Designing a minibinder against an SseB N-terminal domain protein

The target was an SseB protein N-terminal domain-containing protein from Planctomycetia, possibly just one domain of it. Its site combined exposed strand edges, hydrophobic patches on strands and helices, and acidic loops. The binder was a 66-residue miniprotein with four strands. All structures and binding effects here were computed, not measured.

Target sequence: MSDSTESLESQLATAIEQRDAVLVRQLFEAAEFVLLTMSDDEDDDDEGANVFSTDLDGMHLVVAFTSEQTAGDFVHSMEEYYEEGDEIEGYVLDGDALLQYMPPEHGLFLNPESEQSLVIDHELLELVQKSEV

Starting binder: SKKKYIAVSLEKLKDEKGRIYFVIEFLVIPDDDDGDDYYYLRIYARGRLKSKLKGRRIRFKLKKKQ

In silico complex, binder last:
């Protein structure tokens, strides 16, 4: 095995390709994720938070980022379209919290503007959520 | 293999509860060696998590805020 340190993104890519839910879970437990919102109404009567999401080939995906940098790059990519007063906030969650908060039948779309973007379909994510190591 | 994302629109829409949400559309240009066609990706700021987000917040400074 190589002695060099692999990035989180590279290790995730391998674990996801292998559909190794235990390893994906372990990587999530050691990581933090950033979620973005542009909603200006997060009233307490709602049971959830508005976050970025997408539909890709019939998959419902929550958008998340593995670093503040990749989240910022995504935000920067659409700067010319913002209006005065628009705000984008990020929320930093550890991987356990992210897995706990995920809605049913959703996967994850990590780092959509990065060469290291990754998709975890909802079936694999379910297995990851059920892993407890 | 770096994909290029070009934002082509941002719209503000309302859901059935009157909450404002954003839809961002990107033109996605594959790496020139991929052989895939260009495509559009829409990202919505209306996904719902099971719980209110708690934890550290980051506010992003918008450079073209005019």
């Amino acid at each position: 095995m190589s002695d060099s340190t692999e990035s989180l993104e590279s290790q995730l890519a391998t674990a996801i390709e292998q559909r190794d839910a235990v390893l994906v879970r372990q990587l999530f437990e050691a990581a933090e994720f950033v979620l973005l919102t542009m909603s200006d109404d997060e009233d307490d009567d709602d049971e959830g938070a508005n976050v970025f999401s997408t539909d890709l080939d019939g998959m419902h995906l929550v958008v998340a980022f593995t670093s503040e940098q990749t989240a910022g790059d995504f935000v920067h990519s659409m700067e010319e379209y913002y209006e005065e007063g628009d705000e984008i906030e990020g929320y930093v969650l550890d991987g356990d919290a992210l897995l706990q908060y995920m809605p049913p039948e959703h996967g994850l779309f990590l780092n959509p503007e990065s060469e290291q973007s990754l998709v975890i379909d909802h079936e694999l994510l379910e297995l990851v959520q059920k892993s407890e190591v | 293999s770096k994909k290029k994302y070009i934002a082509v629109s941002l719209e503000k829409l309302k859901d059935e509860k009157g909450r404002i949400y954003f839809v961002i559309e990107f033109l996605v240009i594959p790496d020139d060696d991929d052989g895939d066609d260009y495509y559009y990706l829409r990202i919505y700021a209306r996904g719902r998590l099971k719980s209110k987000l708690k934890g550290r917040r980051i506010r992003f400074k918008l450079k073209k805020k005019q």

Variant 1, R57K with K64R, ranked level with the start and was not kept. Binder Arg57, on strand 4, had made a salt bridge to target Glu89 and both hydrogen-bonded to and rested against Tyr91. Binder Lys64, in the tail, had no stable partner. Both swaps preserved charge, but the modelled pose was too uncertain to show whether lysine replaced arginine's contacts.

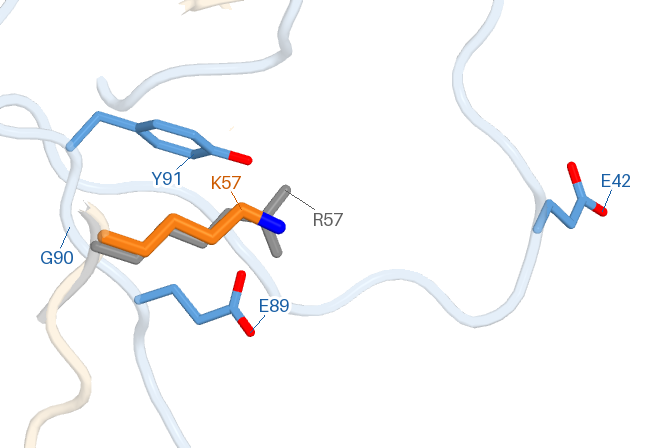
R57K near target Glu89 and Tyr91, with the old side chain gray, the new one orange and target residues blue. Only one of the repeated predictions is pictured each time, with dashes for its possible hydrogen bonds; the description keeps to bonds found in a majority of the models.

Variant 2 combined S9P and F22E and ranked lower. On binder strand 1, Ser9 had only grazed target Tyr81, while Phe22 on strand 2 lay against target Met38 and Asp86. No reliable pose emerged. Proline may have disturbed the strand, or glutamate may have been repelled by the aspartate.

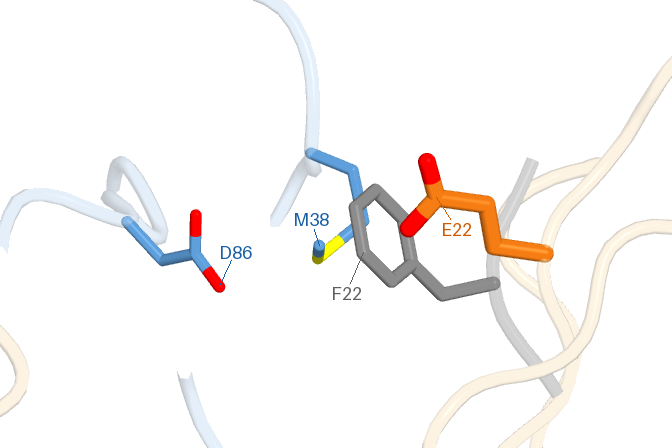
F22E beside target Met38 and Asp86.

Variant 3, with F22Y, I43F and K50P, ranked higher and became the running best. Binder Tyr22 kept the old packing and added hydrogen bonds to target Asp40 and Asp86, natural partners for a hydroxyl. On strand 3, binder Phe43 retained target Phe52, Val63, Phe74 and Pro112 and also reached Thr54 and Phe109, suggesting a fuller fit to this hydrophobic patch. Binder Pro50 still touched target Tyr101 but lost the backbone hydrogen bond to it, along with contacts to Met102 and Pro103. No single swap could be credited.

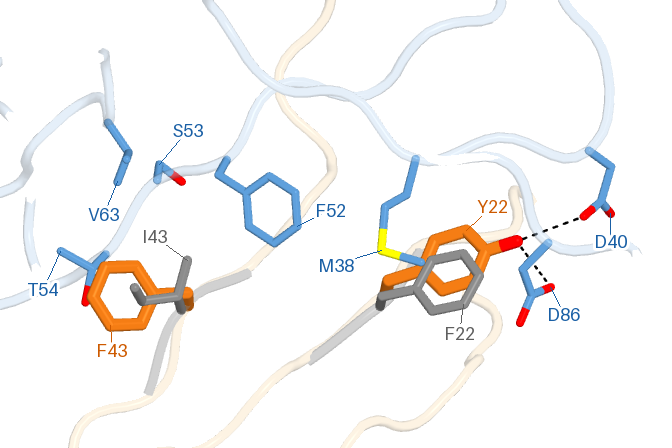
I43F and F22Y with target Met38, Asp40, Phe52, Thr54, Val63 and Asp86.

Y44S and L49F, in variant 4, were predicted to be harmful. On strand 3, binder Tyr44 had paired its backbone with target Ser53, and binder Leu49 had nestled among target Leu35, Val51, Tyr91, Leu93 and Tyr101. The new pose was unreliable, so crowding by phenylalanine or weaker strand formation by serine remained guesses.

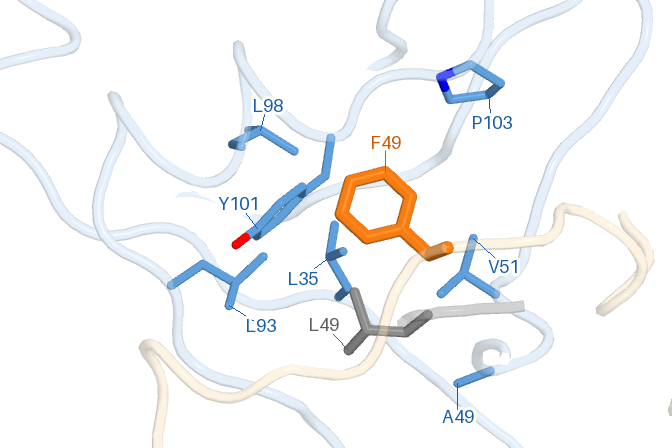
L49F among target Leu35, Val51, Leu93 and Tyr101.

Variant 5 carried L41F, I58R and F60N and ranked far lower. Binder Leu41, on strand 3, had touched target Leu56. On strand 4, binder Ile58 had met target Gly90, and binder Phe60 had covered target Leu36, Ala71 and Glu89. The complex could not be modelled with confidence, but making two hydrophobic strand 4 residues polar plausibly cost packing.

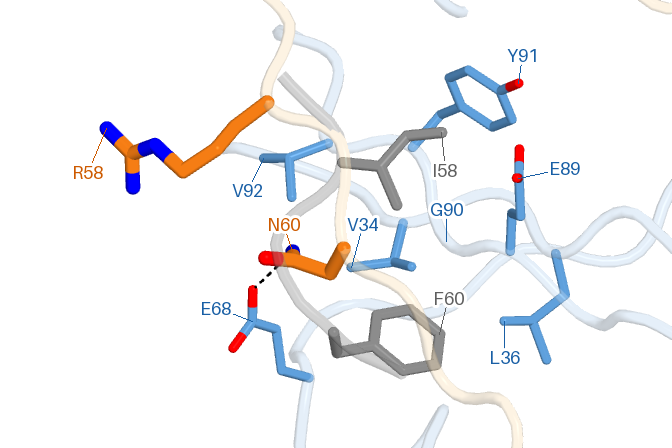
F60N and I58R near target Leu36, Glu68, Glu89 and Gly90.

Variant 6, Y5W with V8T, was predicted to be helpful and became the running best. Both swaps lay on strand 1. Binder Trp5 touched target Pro112 and Glu113 as tyrosine had, and binder Thr8 kept the backbone hydrogen bond to target Tyr81. Elsewhere, binder Tyr22 gained a hydrogen bond to the target Ser39 backbone, while binder Arg48 lost one to target Glu47. The larger ring may have covered the proline better, but the contacts gave no clear explanation.

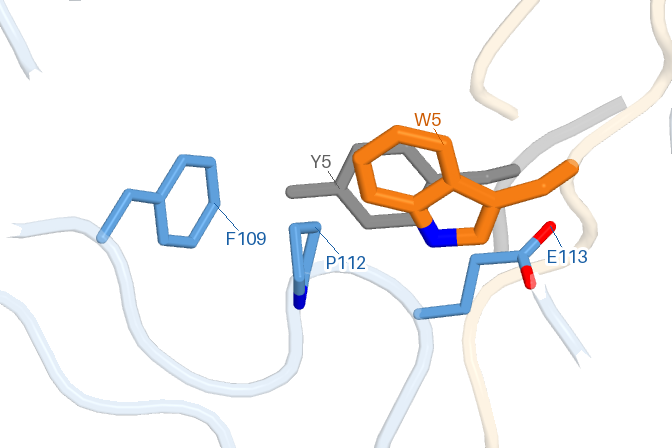
Y5W beside target Phe109, Pro112 and Glu113.

With R46G and L62F, variant 7 ranked far lower. Binder Gly46 preserved strand 3's backbone pairing with target Val51. In the binder's tail, Leu62 had touched only target Tyr82, whereas phenylalanine also reached Val75, Glu79, Asp86 and Ile88. Binder Leu10, Tyr22 and Phe60 lost some packing. Glycine's flexibility may have destabilized the strand, outweighing the broader tail contact.

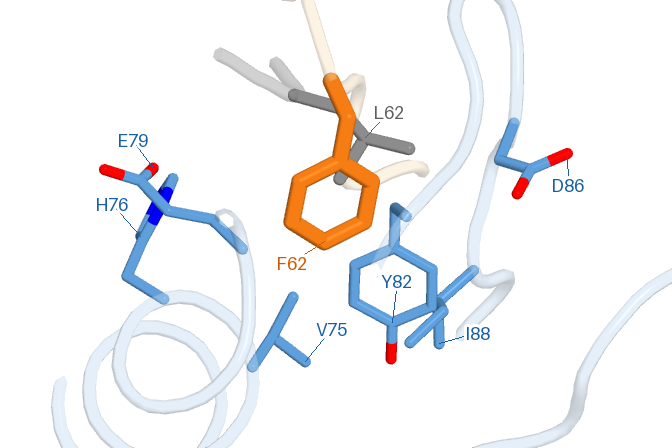
L62F with target Val75, Glu79, Tyr82, Asp86 and Ile88.

Variant 8 paired I58K with L62F and was predicted to be harmless, leaving the running best unchanged. Binder Lys58 kept its backbone bond to target Gly90 and formed a salt bridge with Glu68, but gave up isoleucine's contacts with target Val34 and Val92. Binder Phe62 again spread across the surface around target Tyr82. These gains and losses may have cancelled.

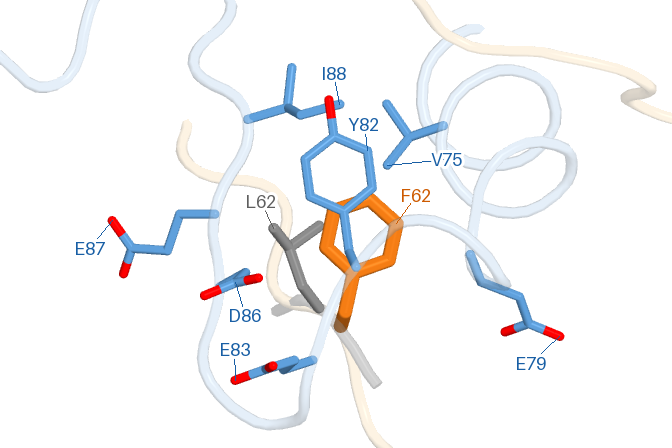
L62F near target Val75, Glu79, Tyr82, Asp86 and Ile88.

W5F, F43Y and G47I made up variant 9, which ranked far lower. Binder Phe5 lost touch with target Pro112. Binder Tyr43 hydrogen-bonded to target Glu113 but left Phe109. On strand 3, binder Ile47 added contacts with target Ser53 and Pro103, while nearby binder Leu49 lost target Leu35 and Tyr91. A smaller ring at 5, a hydroxyl in the hydrophobic patch or a poor fit at 47 could each have contributed.

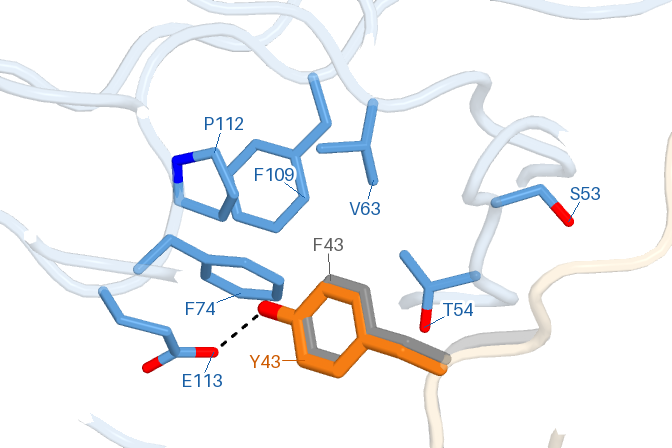
F43Y among target Val63, Phe74, Phe109, Pro112 and Glu113.

Variant 10, with the loop swaps K17N, S51K and K54L, ranked about the same and was not carried forward. Binder position 17 had no lasting target contact before or after. Binder Lys51 newly touched target Gly48, and binder Leu54 leaned on target Tyr91 as lysine had. Such modest changes fitted the unchanged rank.

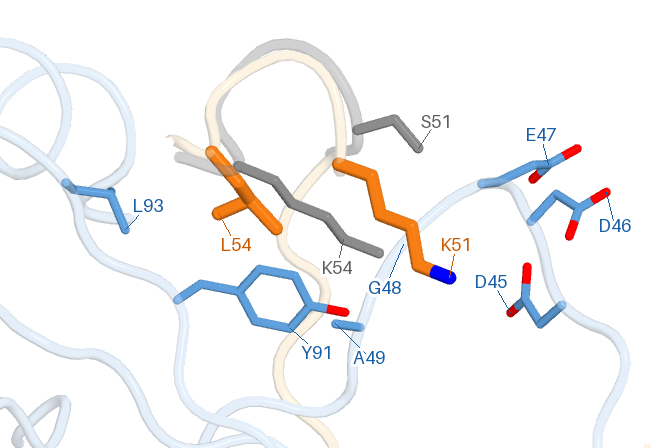
S51K and K54L near target Gly48, Tyr91 and Leu93.

Variant 11 brought S51K and I58K together and ranked lower. Binder Lys51 reached target Asp46 and Gly48, and binder Lys58 again traded target Val34 and Val92 for a salt bridge to Glu68. Binder Leu49, Leu53 and Lys54 also lost packing. Both swaps had appeared in harmless combinations, so perhaps Lys58 carried a cost that Phe62 had offset in variant 8.

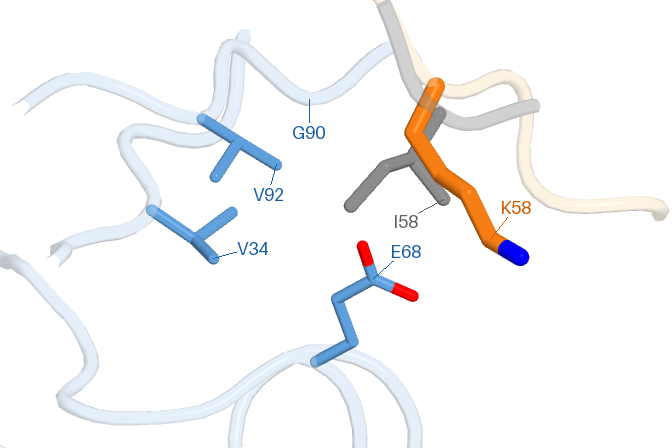
I58K with target Val34, Glu68, Gly90 and Val92.

R46G and G55N, in variant 12, were predicted to be very harmful. This time binder Gly46 lost its backbone pairing with target Val51 and bonded to Asn50 instead. Binder Asn55, like the loop glycine before it, only skimmed the target. A second large drop with Gly46 suggested a loosened strand, though the swap had not been isolated.

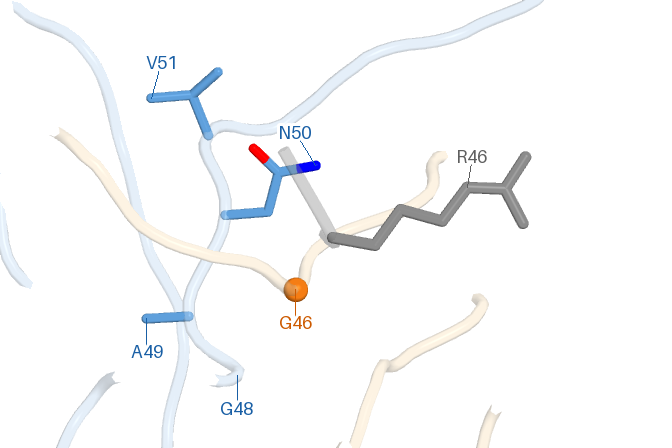
R46G beside target Gly48, Ala49, Asn50 and Val51.

Variant 13, K54L with L62F, ranked lower. Binder Leu54 slipped off target Tyr91 and merely brushed Leu93, while binder Phe62 touched only target Tyr82, as leucine had. Binder Leu41, Ala45 and Leu49 lost contacts too. Phenylalanine's wider reach apparently depended on context, and here it was not there to offset the losses.

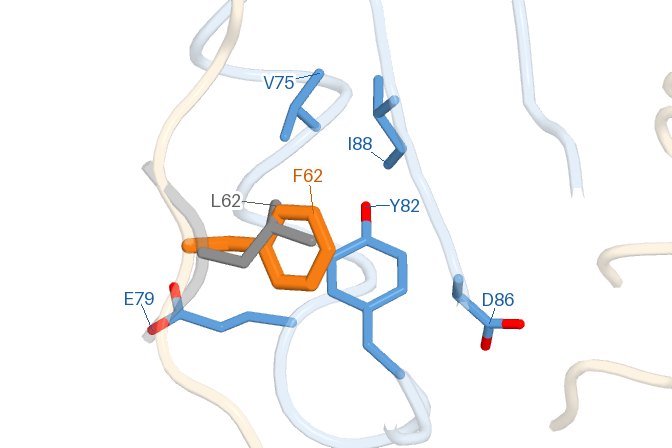
L62F shown with target Val75, Glu79, Tyr82, Asp86 and Ile88.

For variant 14, R46N and K54R, the prediction was harmless, and the running best stood. Binder Asn46 maintained the backbone pairing with target Val51, and binder Arg54 stayed against target Tyr91. Position 46 therefore seemed not to need arginine's charge, supporting a backbone explanation for the glycine results.

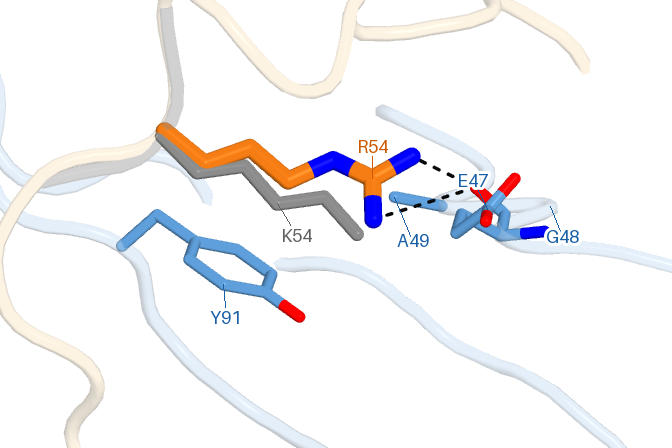
K54R near target Glu47, Gly48, Ala49 and Tyr91.

Variant 15 contained F43I, G47I and G55A and ranked lower. Binder Ile43 touched target Phe52 and Phe74 but lost the ring's contacts with Thr54, Val63, Phe109 and Pro112. Binder Ile47 reached target Ser53, Pro103 and His106, and binder Ala55 met target Tyr91, while binder Leu49 lost target Leu35 and Tyr101. Underfilling the patch at position 43 was a plausible cause.

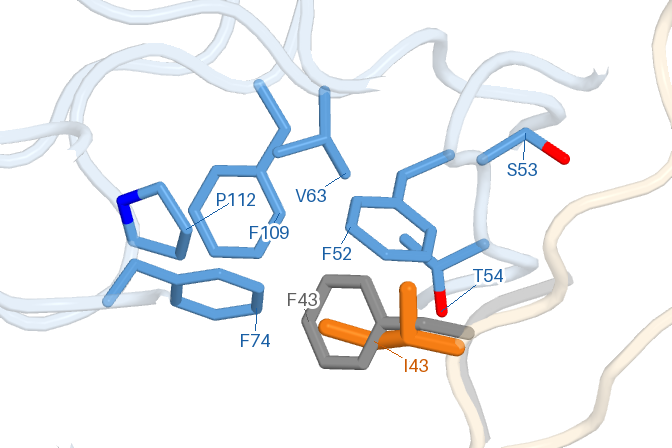
F43I among target Phe52, Thr54, Val63, Phe74, Phe109 and Pro112.

Variant 16, G47L with K54L, ranked higher and became the running best. Binder Leu47 kept the backbone pairing with target Val51 and laid a nonpolar side chain against Pro103, while binder Leu54 held target Tyr91. Binder Ser51 gained a hydrogen bond to the target Asp46 backbone, though binder Leu49 lost target Leu35 and Tyr91. Earlier K54L variants had not ranked higher, making Leu47 the likelier contributor. Isoleucine had also reached Pro103, in lower-ranked variants, but always alongside a swap of binder Phe43, so a preference for leucine remained unproven.

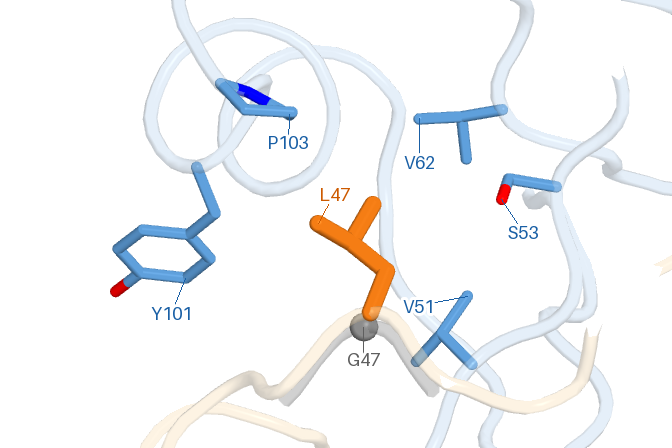
G47L with target Val51, Ser53, Val62, Tyr101 and Pro103.

Variant 16 was the best design overall. Carrying Y5W, V8T, F22Y, I43F, G47L, K50P and K54L, it ranked far higher than the start, and its interface was predicted with confidence.

Final binder: SKKKWIATSLEKLKDEKGRIYYVIEFLVIPDDDDGDDYYYLRFYARLRLPSKLLGRRIRFKLKKKQ

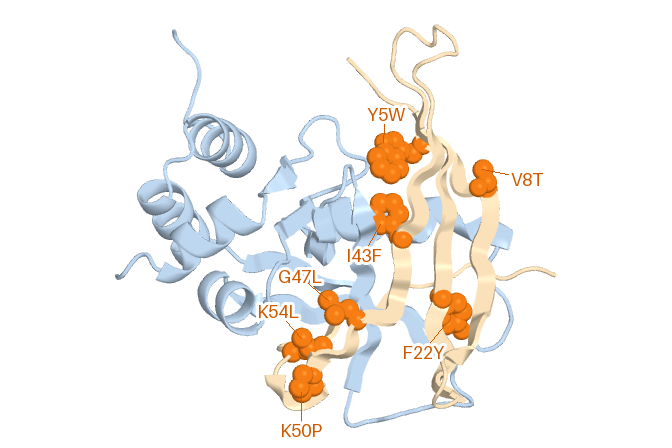
The whole final complex, with the target pale blue, the binder pale orange and side chains that differ from the start as orange spheres.

Overall, the predictions favored a binder that paired backbones with two target strands: binder strand 3 with target Ala49, Val51 and Ser53, and strand 4 with target Gly90 and Val92. On that framework they favored hydrophobic side chains, with phenylalanine at 43 for the patch around target Phe74, leucine at 47 against target Pro103, and binder Leu49, Ile58 and Phe60 retained. They also favored designs with a large aromatic at 5 over target Pro112 and a tyrosine at 22 that could both touch target Met38 and hydrogen-bond to Asp86. Binder Lys12, Arg48, Arg57 and Arg59 matched the acidic surroundings with salt bridges, while position 54 accepted several long side chains.

The predictions disfavored combinations with glycine at 46, proline at 9 with an acid at 22, a smaller or hydroxyl-bearing residue at 43, serine at 44 with a bulkier residue at 49, or polar residues at both 58 and 60. Extra contacts from phenylalanine at 62 brought no net gain in any variant. Because every variant held several swaps, each of these single-position preferences remained an inference.